The starting design was a helical minibinder of 92 residues, modelled with its second and third helices lying against loops and helices of dihydrofolate reductase from Ignavibacteriota. Every structure and outcome described here is a computed prediction, and none was measured in a laboratory.

Target sequence: MEIIIIAAIANNNIIGKDGTIPWHSKEDFKHFKETTLGFPIIMGRKTFQSIGKPLVKRKNIIITRDKNYIYNHEDVFVFNDLINSIEFCRGENYEKVFIIGGAEIYIQALKFADRLIISHMKLETEGDTFFPEFENEWKVELSKDYNDFILKEWVRK

Starting binder sequence: DLEDEIDEILEEFLAAIEIEMEDEDDADAAWFYMNSAFNQFQEIYDKDPDASEKKFIKNYRKMAKDFDFTEKEEKIFAKFIEDIIELFRKYQ

From the binder's second helix, Phe32 lay among the target's Ile21, Phe29 and Ile51, while Tyr33 hydrogen-bonded to the backbone of target Ser25. Binder Asp25, Asp26 and Asp28 paired with target lysines, and polar residues farther along the helix met the target around Thr20 and Ser50. The third helix rested mainly on target His24.

The first variant changed Asn35 to Ala and Ser36 to Asn in the second helix. Asn35 had hydrogen-bonded to the target backbone at Gln49 and Ser50, and Ser36 to target Thr20. The predicted grip on the target tightened, and this became the running best. Ala35 made only glancing contact, but Asn36 lay against target Thr20 and bonded to the backbone of Ile21, while its own backbone bonded to that of Ser50. Bridging two target segments may have helped, although neither mutation was tried alone.

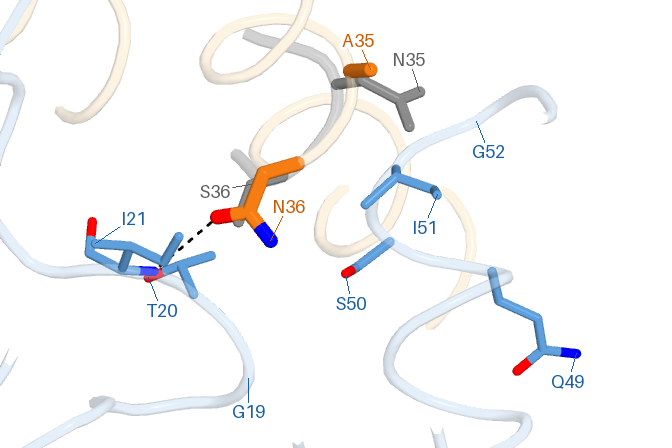
Ser36 to Asn and Asn35 to Ala near target Thr20, Ile21 and Ser50, with old side chains gray, new ones orange and target residues blue. In every panel, a dashed line is a polar contact in that particular model; the description keeps to bonds found in a majority of the models.

Binding was next evaluated for Phe32 to His with Ala35 to Leu. Phe32 had touched the target's Ile21, Phe29 and Ile51, and Ala35 had grazed its Ser50 to Gly52 stretch. The pair badly hurt predicted binding. Leu35 reached target Gly52, but His32 retained only Phe29, suggesting that a smaller, more polar ring covered this hydrophobic patch poorly.

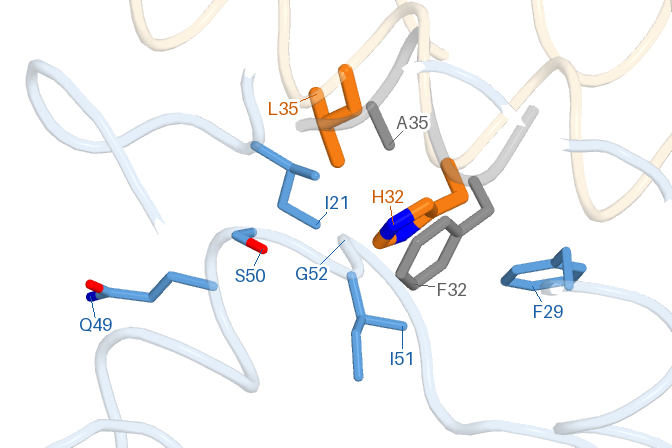
Phe32 to His and Ala35 to Leu, with target Ile21, Phe29, Ile51 and Gly52.

Another variant combined Asp26 to Gln, Phe32 to Leu and Met63 to Leu, at residues facing target Lys26, the hydrophobic patch and His24, respectively. In the model, it performed far worse than the running best. Leu63 still met target His24, but neutral Gln26 lost the salt bridge and Leu32 no longer reached target Ile21. Either loss could have been responsible.

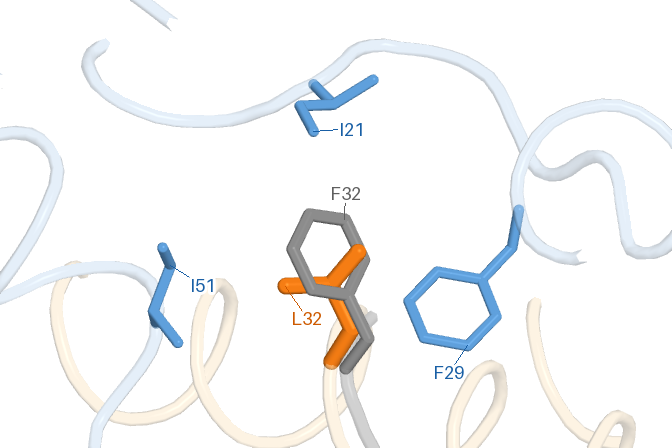
Phe32 to Leu among target Ile21, Phe29 and Ile51.

Then came Asp26 to Asn, Ala29 to Gly, Phe32 to Ile and Lys62 to Glu. The original residues had touched the target's Lys26, Phe29, hydrophobic patch and His24, in that order. This set greatly worsened predicted binding and left no reliable placement for the binder. Reduced nonpolar surface, a missing charge partner and glycine's tendency to loosen helices were all plausible causes.

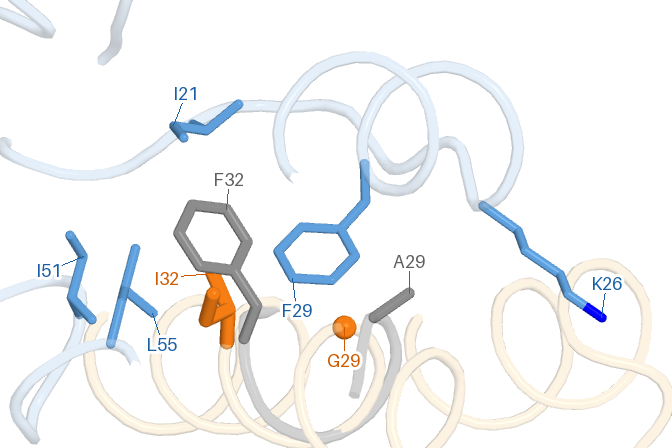
Phe32 to Ile and Ala29 to Gly beside target Ile21, Lys26, Phe29 and Ile51.

Asn36 to Ser, Asn39 to Gly and Met63 to Ile altered the bridging residue and those resting on target Ser50 and His24. When they were introduced, the modelled complex was weaker. Ser36 preserved the bridging hydrogen bonds and Ile63 still met target His24, but Gly39 scarcely reached Ser50. The smaller side chains at binder positions 36 and 39 may have cost packing, and glycine some helix stability.

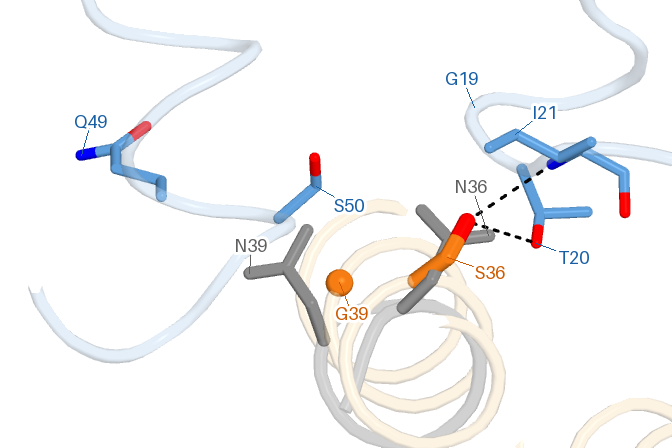
Asn36 to Ser and Asn39 to Gly near target Thr20, Ile21 and Ser50.

The next variant carried Ala29 to Glu, Gln40 to Arg, Glu43 to Arg and Phe67 to Ala. Ala29 had touched target Phe29, Gln40 target Asp18 and Thr20, and Phe67 target His24 and Lys26; Glu43 had no consistent partner. It was predicted to be a far worse binder than the running best. No dependable structure emerged, though placing a charge against an aromatic ring and removing the bulk of Phe67 were both possible liabilities.

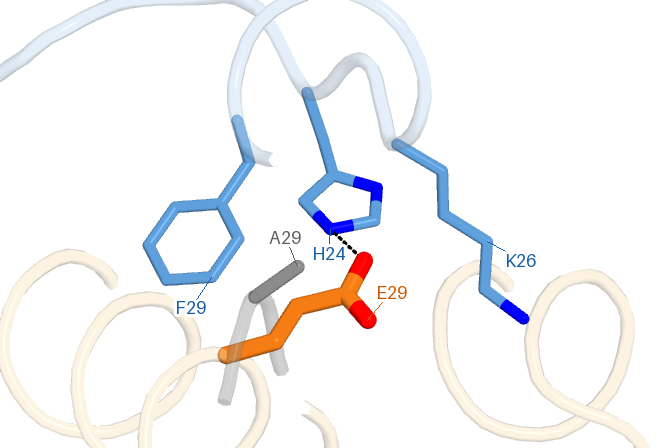
Ala29 to Glu beside target His24, Lys26 and Phe29.

Asp26 to Thr, Phe32 to Leu and Asp66 to Glu changed the partner of target Lys26, the ring on the hydrophobic patch and a residue hydrogen-bonded to target His24. The predicted grip loosened sharply, and the binder's position became uncertain. This echoed the earlier joint replacements of Asp26 and Phe32 without separating their effects.

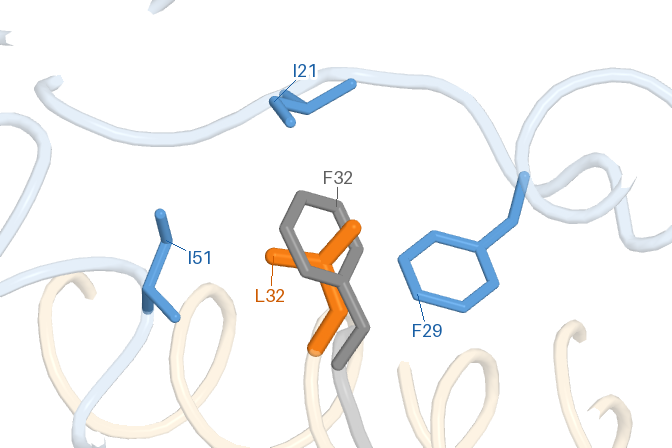
Phe32 to Leu, with target Ile21, Phe29 and Ile51.

Binding was then evaluated for Ala29 to Ile, Asn36 to Ser, Glu43 to Lys and Lys62 to Met. Ala29 and Lys62 had rested on target Phe29 and His24, Asn36 had formed the bridge, and Glu43 had been unpartnered. The combination hurt predicted binding. Ile29 added contact with target Lys26 and Lys30, but Ser36 lacked the backbone bond to target Ser50 and Met62 only brushed His24. These and other losses apparently outweighed the added packing.

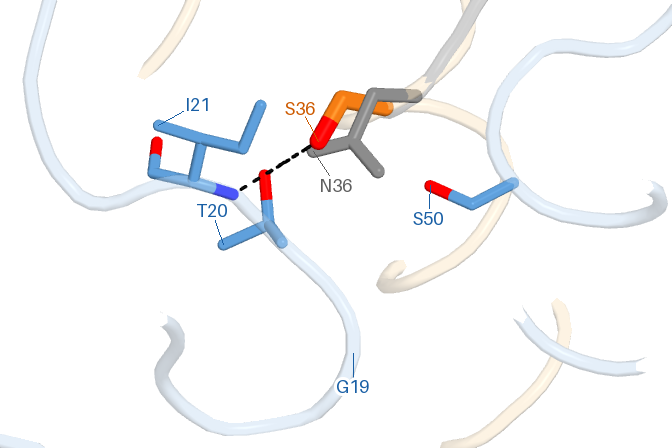
Asn36 to Ser beside target Gly19, Thr20, Ile21 and Ser50.

Asp26 to Thr, Phe32 to Val, Glu43 to Lys and Met63 to Asn followed. Apart from Glu43, these residues had engaged the target, at Lys26, the hydrophobic patch and His24. The variant performed far worse than the running best in the prediction, with no trustworthy arrangement of the two chains. Valine was probably too short to span the patch, though the other mutations may have contributed.

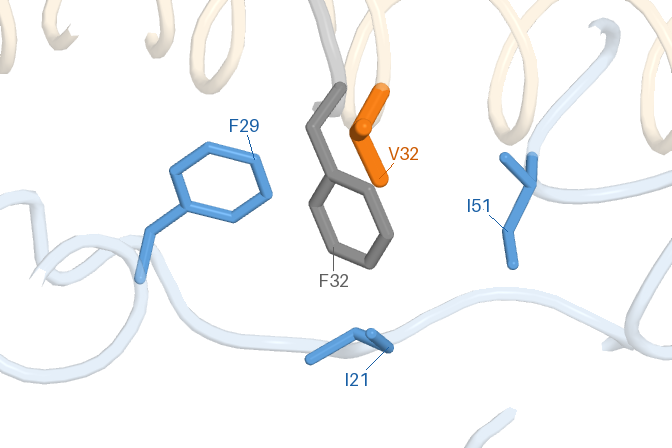
Phe32 to Val among target Ile21, Phe29 and Ile51.

Another set comprised Tyr33 to Phe, Ala35 to Asn, Asn36 to Glu and Phe67 to Gln. Tyr33, Asn36 and Phe67 had hydrogen-bonded to target Ser25, Ile21 and Lys26, respectively, while Ala35 sat lightly by target Ser50. Predicted binding worsened greatly, and no new contacts could be assigned. The missing tyrosine hydroxyl and a longer, charged side chain at the bridge were possible reasons.

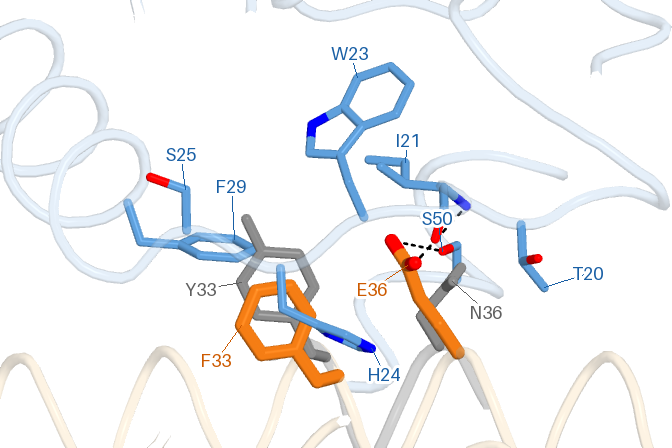
Asn36 to Glu and Tyr33 to Phe near target Thr20, Ile21, His24 and Ser25.

Asp25 to Glu and Asp28 to Thr changed two residues that formed salt bridges with target Lys33 and leaned on its Lys30 and Phe29, respectively. With both introduced, the computed complex was far weaker and its geometry unresolved. Threonine removed one charge and glutamate extended the reach of the other, which suggested that this basic surface favored well-placed carboxylates.

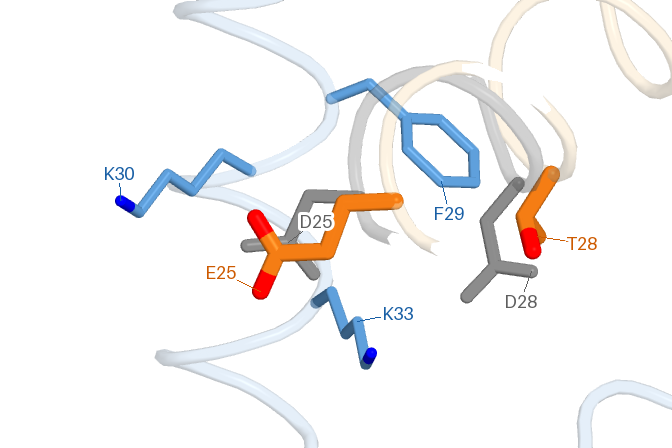
Asp25 to Glu and Asp28 to Thr facing target Phe29, Lys30 and Lys33.

The next variant joined Leu14 to Val, Asn36 to Asp, Lys55 to Tyr and Phe67 to Leu. Besides the bridge, this affected a first-helix graze on target Lys53, a salt bridge to target Asp18 and packing on target His24 and Lys26. It was predicted to be about as good a binder as the running best, and was not kept. Asp36, shaped like asparagine, maintained the bridge, and Leu67 kept the contacts of Phe67. Val14 and Tyr55 lost touch with the target, so those contacts seemed dispensable or compensated.

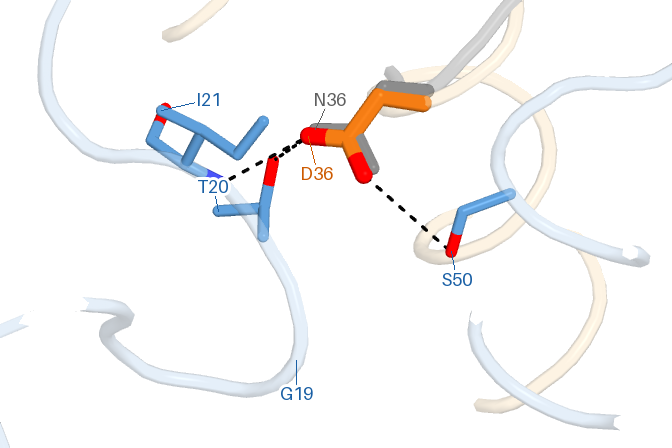
Asn36 to Asp beside target Gly19, Thr20, Ile21 and Ser50.

Gln40 to Met was paired with Met63 to Leu. Gln40 had bonded to the backbone of target Asp18 and touched Thr20, while Met63 lay on target His24. The predicted grip neither tightened nor loosened appreciably, and the running best stood. Met40 lay along target Asp18, Gly19 and Thr20, perhaps repaying the lost hydrogen bond with packing, and Leu63 still met His24.

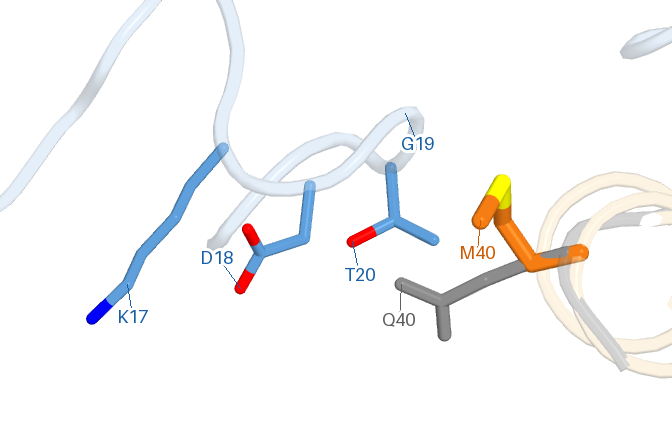
Gln40 to Met alongside target Asp18, Gly19 and Thr20.

Binding was also evaluated for Asp28 to Glu, Ala35 to Gly and Lys55 to Arg. Asp28 and Lys55 had formed salt bridges with target Lys33 and Asp18, and Ala35 had skimmed target Ser50 to Gly52. The mutations hurt predicted binding. Glu28 kept its salt bridge, but Arg55 did not, and Gly35 grazed only target Ser50. Since the Asp18 pairing had been lost before without evident cost, a glycine-loosened helix was a plausible cause.

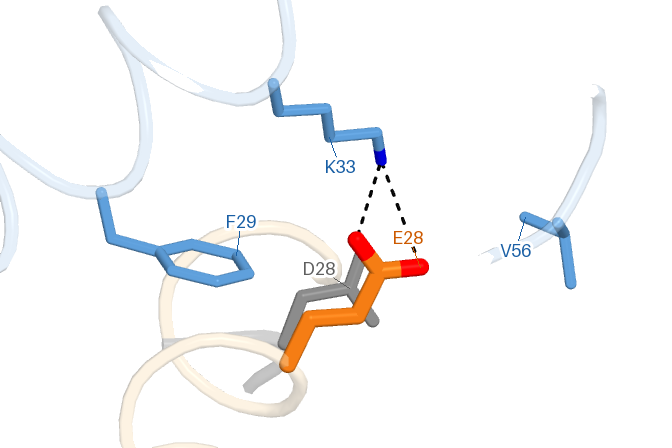
Asp28 to Glu near target Phe29, Lys33 and Val56.

Asp28 to Arg, Phe32 to Ser and Tyr33 to Phe replaced residues that had engaged the target's Lys33, hydrophobic patch and Ser25 backbone. This variant performed far worse than the running best in the model, which gave it no credible bound position. Charge repulsion, an uncovered patch and a lost hydrogen bond could each have played a part.

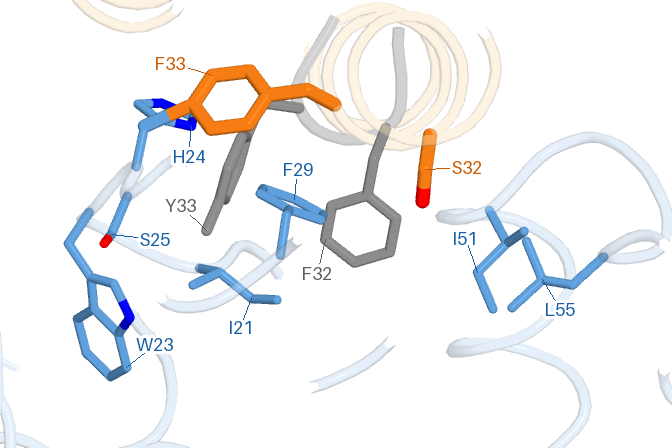
Tyr33 to Phe and Phe32 to Ser among target Ile21, Ser25, Phe29 and Ile51.

Next came Trp31 to Phe, Ala35 to Ser and Ala78 to Lys. Trp31 had leaned on target Lys53, Ala35 had brushed target Ser50 to Gly52, and Ala78, in the fourth helix, had no lasting contact. Together they improved predicted binding and were carried forward. Phe31 still met target Lys53, Lys78 remained unengaged, and Ser35 hydrogen-bonded to the target backbone at Ser50, Ile51 and Gly52. The small hydroxyl may have suited that stretch, but its effect was not isolated.

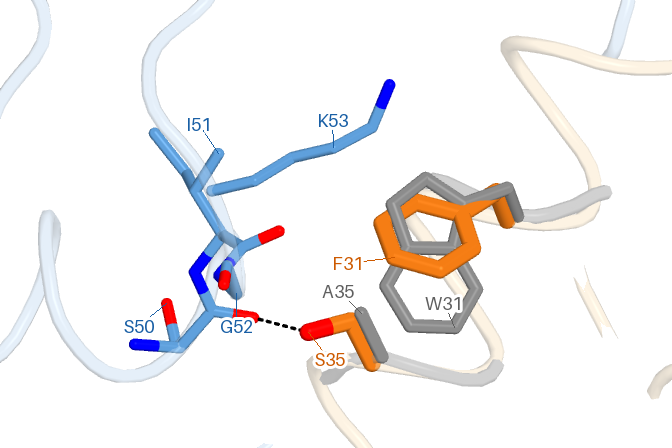
Ala35 to Ser and Trp31 to Phe beside target Ser50, Ile51, Gly52 and Lys53.

That design then received Ser35 to Ala, Glu43 to Asp, Met63 to Ile and Phe69 to Val. Ser35 had held the new hydrogen bonds, Glu43 had grazed target Gln49, Met63 had rested on target His24, and Phe69, in a loop, had no regular target partner. With these mutations, the predicted complex was tighter, giving a new running best. Ala35 gave up the hydrogen bonds, Ile63 stayed on target His24, and neither Asp43 nor Val69 made sustained contact. The contacts did not explain the gain.

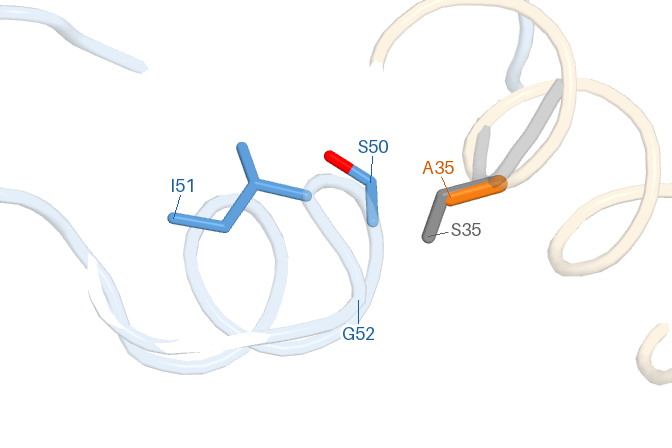
Ser35 to Ala beside target Ser50, Ile51 and Gly52.

This variant was the overall best, with a confidently modelled interface and far better predicted binding than the start. It carried Trp31 to Phe, Asn35 to Ala, Ser36 to Asn, Glu43 to Asp, Met63 to Ile, Phe69 to Val and Ala78 to Lys.

Final binder sequence: DLEDEIDEILEEFLAAIEIEMEDEDDADAAFFYMANAFNQFQDIYDKDPDASEKKFIKNYRKIAKDFDVTEKEEKIFKKFIEDIIELFRKYQ

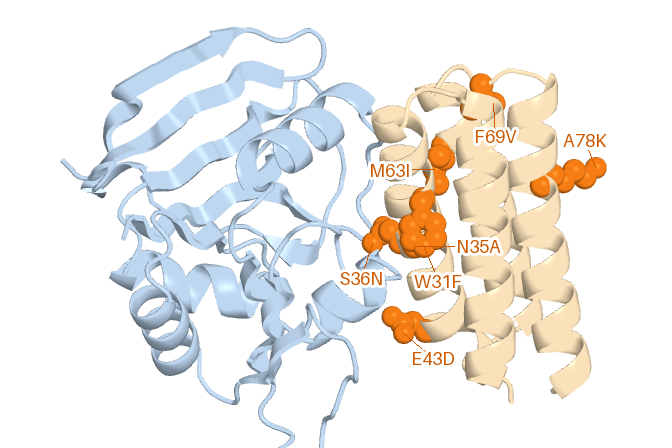
The whole final complex, with the target pale blue, the binder pale orange and side chains that differ from the start as orange spheres.

The predictions favored a binder with phenylalanine at position 32 spanning target Ile21, Phe29 and Ile51, tyrosine at 33 bonding to the backbone of target Ser25, and aspartates at 25, 26 and 28 facing target Lys26 and Lys33. Every variant lacking Phe32 fared far worse, although each carried other mutations too. Binder position 36 was best served by asparagine, or apparently aspartate, linking the target's Ile21 and Ser50 segments, and position 35 by a small alanine or serine.

Around target His24, nonpolar contact seemed to matter more than identity, with methionine, leucine or isoleucine accommodated at binder position 63 and phenylalanine or leucine at 67. On the evidence of combined mutations, the predictions disfavored glycine in the second helix, smaller or more polar residues at 32, loss of the hydroxyl at 33, and removal of negative charge opposite the target's lysines.